Substitutions in a nanobody designed against Pyrococcus abyssi PYRAB01940

The target, UPF0146 protein PYRAB01940: MIEVAEFIAREVKKGKVIEVGIGFYTRIAKRLKELGFDVLAIDINKDAVVNAKNSGLNAEVDDIFNPNISLYMGAKAIYSIRPTPEMMNYILKISKAVKVPAYIVPLTGDPVPQGMKLITYRGIPIYKWEP

The starting nanobody (VHH): AVQLQASGGGFVQPGGSLRLSCAASGFTDDDYAMGWFRQAPGKEREFVSAINWSGTITYYADSVKGRFTISRDNSKNTVYLQMNSLRAEDTATYYCARTDGSYSGGYLRAGAADVWGQGTQVTVSS

Co-folded model of the target and the binder:
């Protein structure tokens, strides 16, 4: 999945990027930080946020079903790795509200949210939305 | 090839305790997460608990939170599930799984698992 960081870097070039649902896996966000991006990690689980901070990432607790929209303002991209289909809809809602592209890596068999486009990068499926 | 061996299932009365073990063999040292799933007859396999490689992050299904504790010993490539205050509805076949660690949030989706152990039966008799 580290290839996702390279994909985001090609799409965005520079600036703030946000990973929604950082969970256990910080390698994508850390790779983007190494490439010079301002990375913000988001999770509802406080322990995941603490882990991300201890790994050197900026991270905040947020519930995307009742989001603090100000966290997402100024971003150049919002991305998420294998969120549930319900989360995908709320990620897209946030991206539309702040007019920021969304990139979602789905699990095999997940539906494509209405308005998103399926693309492939090095064999990895990505759902994409642009303002 | 990576293999997972779950053990420690058995028969227990309501309120009792069991500890499950999941030993890995042939494991390559990558950033994978480990988890437990369970399946009762006629039901879909459901998430129970998960732990990251370092053991610093744990997730629990709401139905087991406060009663079950996941842990790991990386020197033995083994993950444990301590199950306390067992209830009849905990009766299921319990499976351990390895997932690639690149997924969002507190969900460990069964579809994200790349290796499954054989199940171990837990029966809580009322």
């Amino acid at each position: 999945m580290i290839e996702v960081a390279e994909f985001i870097a090609r799409e965005v070039k520079k600036g703030k990027v946000i990973e929604v649902g950082i969970g256990f896996y910080t390698r994508i966000a850390k790779r983007l930080k190494e490439l010079g991006f301002d990375v913000l990690a988001i999770d509802i689980n406080k322990d995941a946020v603490v882990n991300a901070k201890n790994s050197g990432l900026n991270a905040e607790v947020d519930d995307i079903f009742n989001p603090n929209i100000s966290l997402y303002m100024g971003a150049k991209a919002i991305y998420s790795i294998r969120p549930t289909p319900e989360m995908m809809n709320y990620i897209l809602k946030i991206s539309k509200a702040v007019k920021v592209p969304a990139y979602i890596v789905p699990l095999t068999g997940d539906p494509v949210p209405q308005g998103m486009k399926l693309i492939t990068y090095r064999g990895i499926p990505i759902y994409k939305w642009e303002p | 090839a990576v293999q997972l061996q779950a053990s420690g299932g058995g028969f227990v009365q309501p309120g009792g305790s069991l500890r499950l073990s999941c030993a890995a063999s042939g494991f390559t040292d990558d950033d994978y997460a480990m988890g437990w799933f369970r399946q009762a007859p006629g039901k879909e396999r459901e998430f129970v608990s998960a732990i990251n490689w370092s053991g610093t992050i744990t997730y629990y299904a709401d139905s087991v939170k406060g009663r079950f504790t996941i842990s790991r010993d990386n020197s033995k490539n083994t993950v444990y599930l301590q199950m306390n205050s067992l209830r009849a509805e905990d009766t299921a076949t319990y499976y351990c799984a390895r997932t690639d660690g690149s997924y969002s949030g507190g969900y460990l989706r069964a579809g994200a698992a790349d290796v499954w152990g054989q199940g171990t039966q837990v029966t809580v008799s009322s």

The site consists mostly of target loops. One, from G21 to Y25, offers backbone groups and the aromatic rings of F24 and Y25. Nearby is a polar patch formed by target D43, N45, D47 and N51, and the site continues across I81 to M87, L107 and D110. Residues are numbered sequentially along each chain, not by an antibody scheme. All structures, and every gain, loss or tie described here, are computed estimates rather than measurements.

In the starting design, binder A33 in CDR1 and A50, N52, I57 and Y59 in CDR2 gather around target F24, joined by Y103 from CDR3. Binder S104 hydrogen-bonds to the target backbone, while binder D31, D100 and R109 form salt bridges with target R27, R82 and D110, respectively. Each variant is made from the best design so far and compared with it, and only substitutions that raise the ranking carry forward.

The first variant, G101→W in CDR3, ranks lower. The glycine only grazes target F24 and Y25, and with tryptophan the binder cannot be placed reliably. The rigid indole may be hard to fit beside those rings.

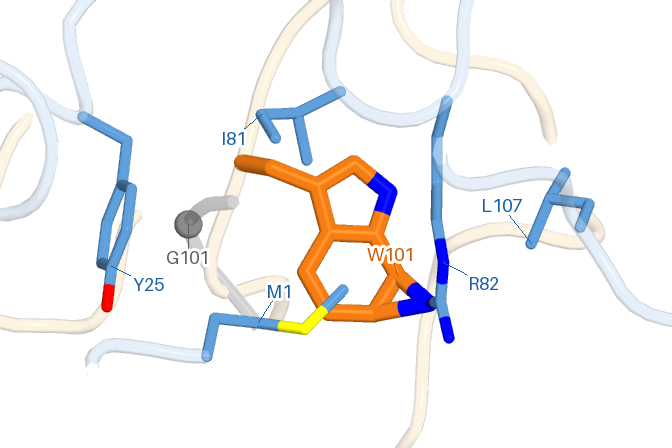
G101→W, with the old side chain in gray, the new one in orange, and target residues including Y25, I81 and R82 in blue. Here and below, any dashes link polar atoms that lie close in one sampled model; the text follows the consensus of the predictions, so the two can differ.

S104→N, also in CDR3, is predicted to bind more weakly. Serine hydrogen-bonds to target S80 and the backbone of V20, G21 and I81. Asparagine instead bonds to the backbone of target I44 and rests against M87, and contacts shift in all three CDRs. The longer amide probably does not fit the niche that holds the small hydroxyl.

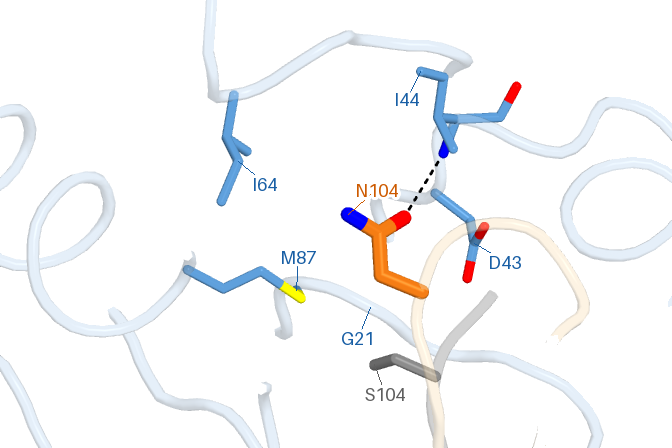
S104→N near target G21, I44 and M87, with the old binder overlaid on the new pose.

S104→M also gives a poorer predicted binder, this time without a dependable model of the complex. Methionine cannot reproduce the hydroxyl's bonds to the target backbone. Since both a polar and a nonpolar replacement lose ground, size is a likely constraint here.

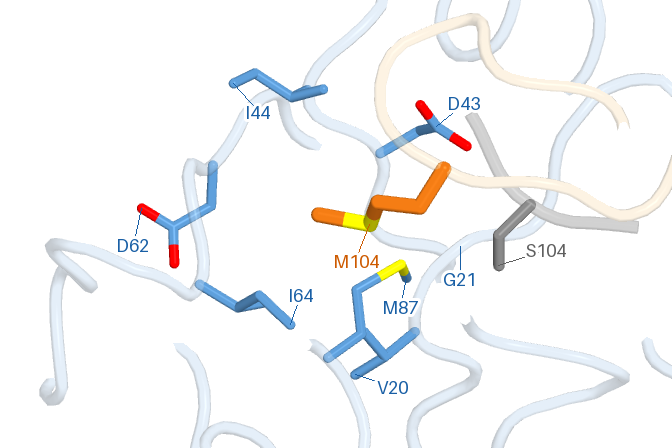
S104→M near target V20, G21 and I44, with the old binder overlaid on the new pose.

G105→F leaves the ranking about the same and is not kept. This CDR3 glycine lightly brushes target G21 and D43, whereas phenylalanine lies against both and reaches I44 and M87. Elsewhere, some contacts form and others disappear, including that of binder I57 with target N51. Touching more of the target does not necessarily make a better design.

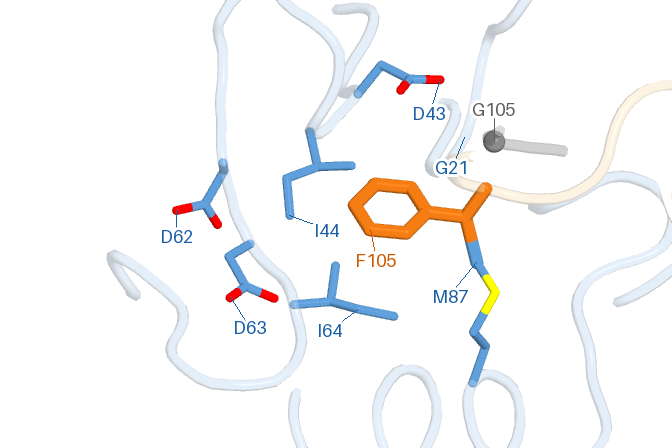
G105→F among target G21, D43, I44 and M87.

G101→K is predicted to improve binding and gives the new best design so far. Glycine skims target F24 and Y25, lysine skims only Y25, and no new bond appears, so the contacts do not explain the gain. A flexible, water-friendly chain may simply be easier to accommodate here than tryptophan.

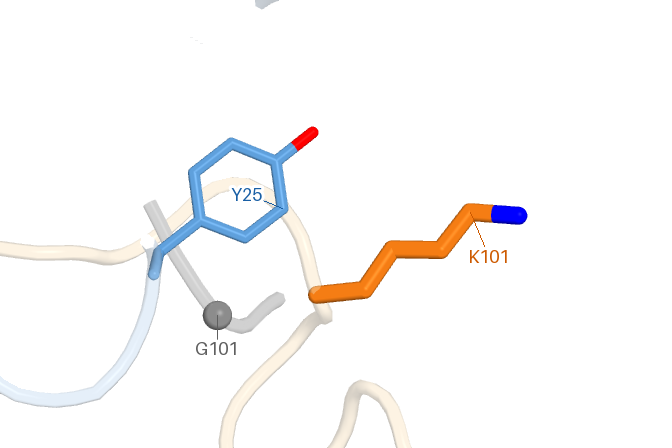
G101→K beside target Y25.

D100→W ranks far lower. It removes the salt bridge between this CDR3 aspartate and target R82, and no trustworthy pose emerges. The lost charge pair, the added bulk or both could be responsible.

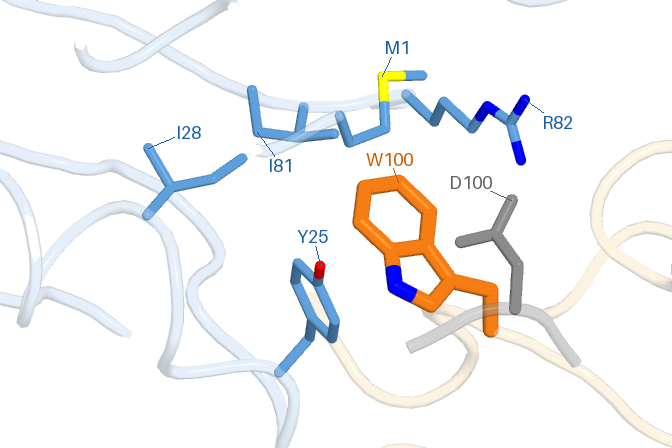
D100→W near target Y25, I81 and R82, with the old binder superimposed on the new pose.

A33→V/T99→I/S104→G is predicted to stabilize the complex, and all three substitutions carry forward. Valine keeps alanine's contact with target F24 while offering more hydrocarbon surface. Position 99 in CDR3 has no consistent target contact before or after. Serine 104, which by now bonds to target E19 and leans on I81, gives way to a glycine that pairs its backbone with that of I81. The backbone of binder T58 gains a hydrogen bond to target D47, while binder D31 loses its salt bridge. This variant alone cannot show which substitution helps.

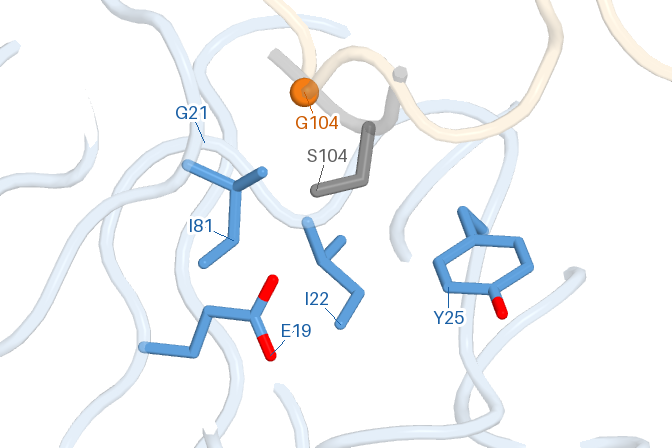
S104→G among target E19, G21, Y25 and I81.

V33→Y/N52→I/R109→K is a much poorer predicted binder, with no reliable placement on the target. Binder V33 and N52 both contact target F24 beforehand, and R109 bonds to the backbone of target P83, touches L107 and pairs with D110. Tyrosine might crowd F24, and lysine retains arginine's charge without its broad hydrogen-bonding group, but the effects cannot be separated.

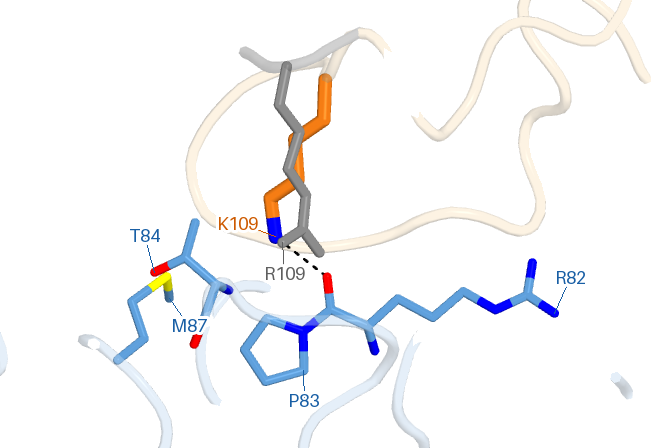
R109→K near target R82, P83 and T84, with the old binder overlaid on the new pose.

Y59→T makes little difference to predicted binding, so tyrosine stays. Threonine preserves the contact with target F24 but gives up N45 and a hydrogen bond to D43. New hydrogen bonds from CDR3 to the backbone of target G23 and R82 may compensate.

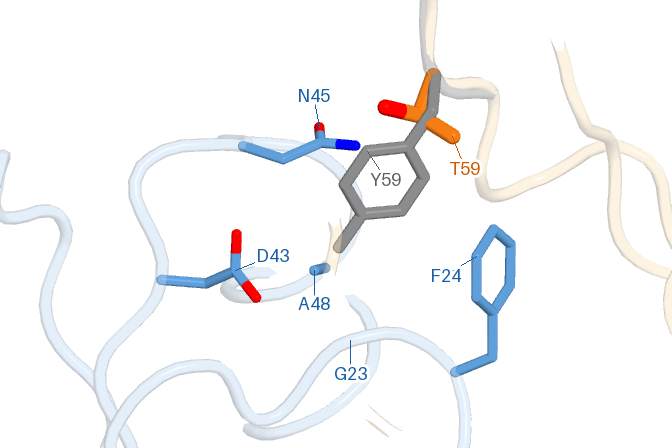
Y59→T beside target F24, D43 and N45.

The reversion V33→A is predicted to destabilize the complex. Both residues touch target F24. With alanine, binder D31 regains its salt bridge, but binder T58 loses its bond to target D47 and binder S102 leaves target Y25. This variant isolates one part of the earlier triple substitution and shows that valine contributes, plausibly by fitting more snugly against the ring.

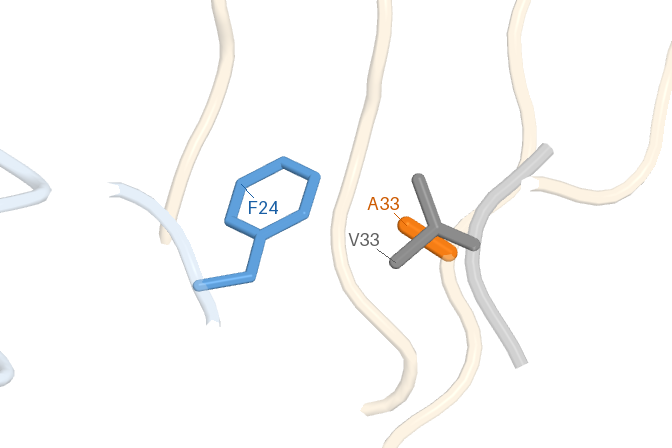
V33→A next to target F24.

W53→G/S54→D/L108→G ranks far below the best design so far, and its pose is uncertain. Neither the CDR2 pair nor L108 in CDR3 has a steady target contact beforehand, so direct contacts do not account for the drop. Exchanging large side chains for glycine may loosen the binding loops.

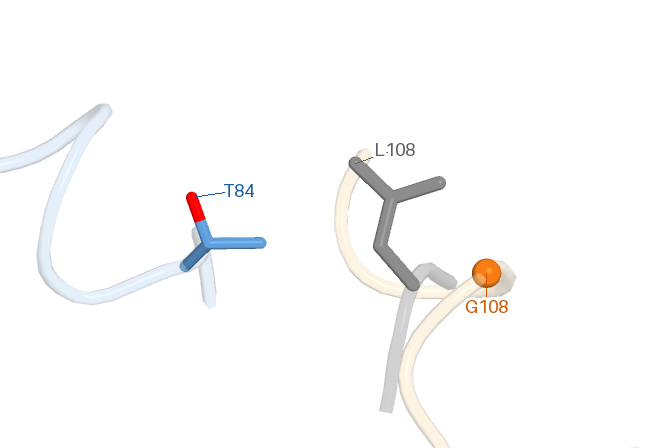
L108→G with target T84.

Another reversion, G104→S, ranks about level, and glycine remains. Serine keeps the backbone pairing with target I81 and adds hydrogen bonds to target E19 and the backbone of G21 and I81. Those bonds may only repay the cost of taking polar groups out of water. Either small residue serves, so glycine is unlikely to explain the earlier gain on its own.

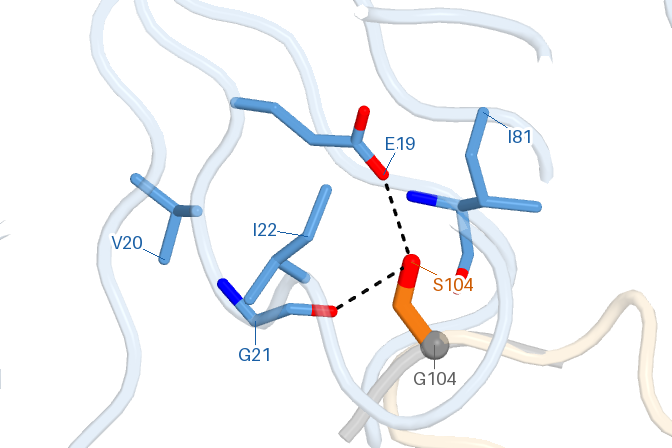
G104→S among target E19, G21 and I81.

Y107→W in CDR3 is essentially neutral for predicted binding and is not adopted. Either aromatic side chain rests on target F24. Binder R109 gains a bond to the backbone of target R82 while binder T58 loses its bond to target D47, and the larger ring brings no net advantage.

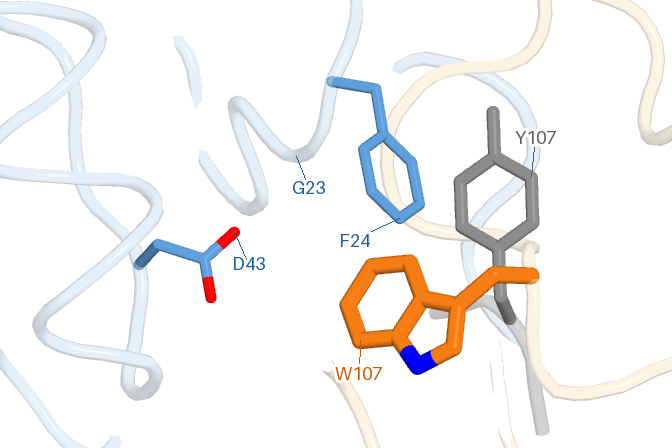
Y107→W near target G23, F24 and D43.

Y103→E/G106→L/R109→V is predicted to impair binding severely, leaving no credible pose. Beforehand, binder Y103 lies against target R82 and L107, G106 just reaches target M87, and R109 engages target P83, L107 and D110. The variant removes an aromatic face and a salt-bridging group while adding bulk within CDR3, any of which could be costly.

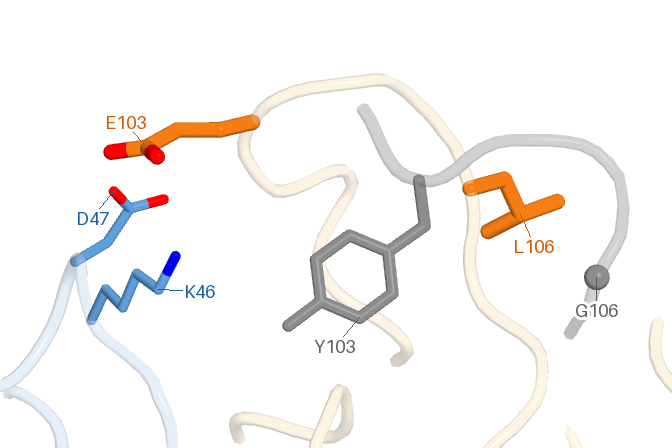
Y103→E/G106→L near target K46 and D47, with the old binder superimposed on the new pose.

With G111→A, the nanobody is predicted to bind more tightly, and this becomes the best design so far. The CDR3 glycine hardly reaches target L107, whereas alanine sits against it, with no other contact gained or lost. The methyl group probably fills a small hydrophobic gap and may also steady the loop.

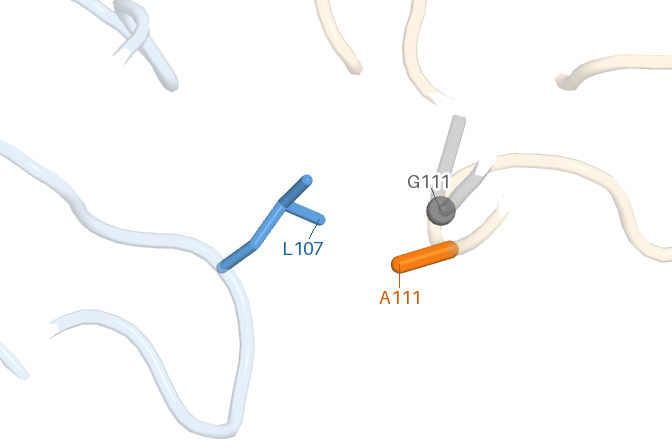
G111→A beside target L107.

Y103→W ranks lower. Tryptophan contacts target R82 and L107 just as tyrosine does, but binder S102 loses target Y25, and binder K101 comes close to the similarly charged target R27. The larger ring seems to disturb its neighbours in the loop.

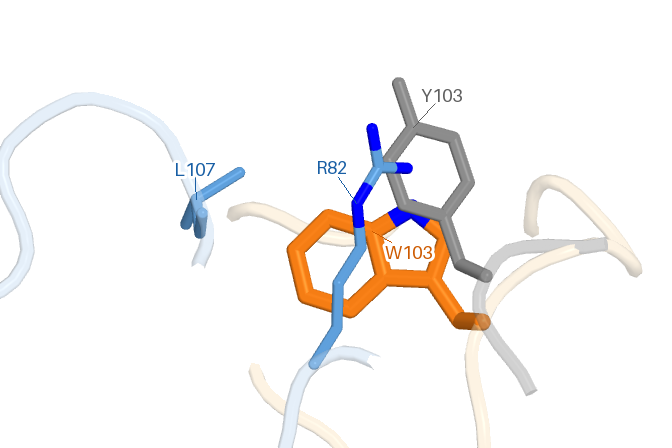
Y103→W with target R82 and L107.

G104→E/R109→I/A112→Y is predicted to destabilize the complex greatly, and no firm binding arrangement is found. Binder G104 lightly touches target G21, G23, F24, Y25 and I81, a setting that may leave little room for glutamate. Isoleucine cannot replace arginine's salt bridge to target D110, and tyrosine adds bulk where A112 grazes target L107. No single substitution can be blamed.

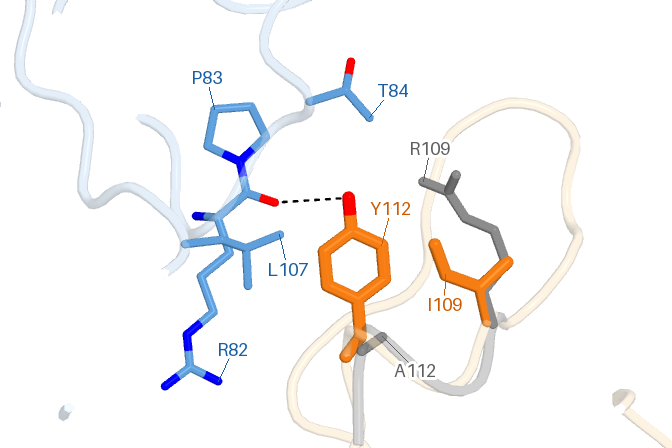
R109→I/A112→Y near target P83, T84 and L107, with the old binder overlaid on the new pose.

L108→G by itself is a poorer predicted binder. In the best design so far, this leucine now contacts target F24, which glycine does not. Binder Y107 picks up a contact with F24, but binder Y59 loses its bond to target D43, S102 leaves target Y25, and K101 approaches target R27. Leucine probably both covers the ring and supports the shape of CDR3.

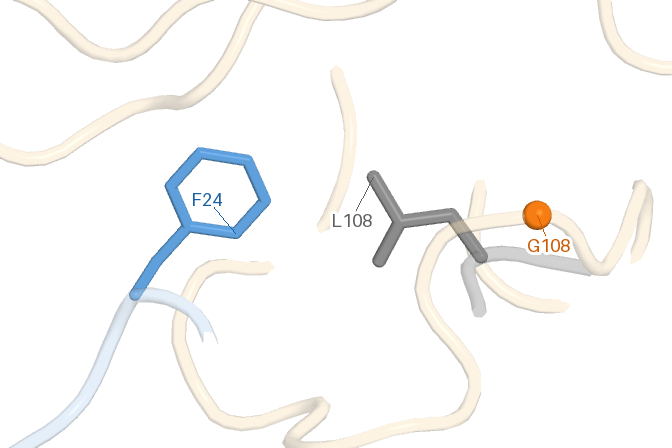
L108→G next to target F24.

The best design overall carries A33→V/T99→I/G101→K/S104→G/G111→A. It ranks far higher than the starting nanobody, although confidence in its predicted interface is only moderate.

Its sequence: AVQLQASGGGFVQPGGSLRLSCAASGFTDDDYVMGWFRQAPGKEREFVSAINWSGTITYYADSVKGRFTISRDNSKNTVYLQMNSLRAEDTATYYCARIDKSYGGGYLRAAAADVWGQGTQVTVSS

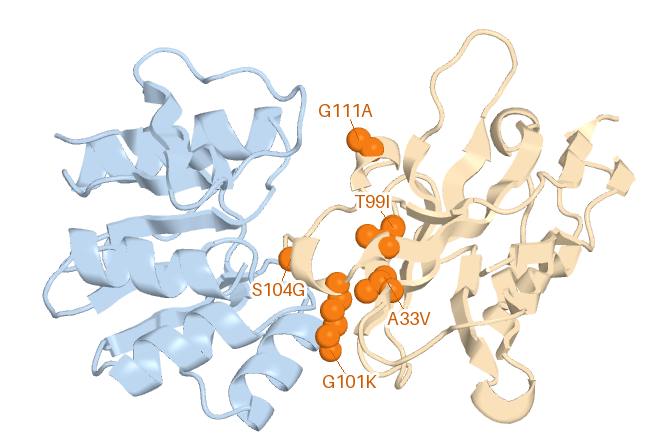
The final complex, with the target in pale blue, the binder in pale orange and side chains that differ from the start as orange spheres.

The predictions favor a binder that surrounds target F24, here using V33, N52, I57, Y59 and L108. Valine is preferred to alanine at 33 and leucine to glycine at 108, while position 59 tolerates threonine and 107 tolerates tryptophan. Binder T58 and Y59 add hydrogen bonds to the neighbouring polar patch. Around target R82, L107 and D110, the favored set is tyrosine at binder position 103, alanine at 111 and arginine at 109, although the case for arginine rests on its persistent contacts and on variants with several substitutions. Lysine is favored at binder position 101 for reasons the contacts do not reveal, and the contribution of I99 is not tested alone.

The predictions also favor keeping binder position 104 small, as glycine or serine, and retaining aspartate at 100. They argue against tryptophan at 100, 101 or 103 and against cutting large loop residues down to glycine. The clearest predicted packing gains come from small hydrophobic additions facing target F24 and L107.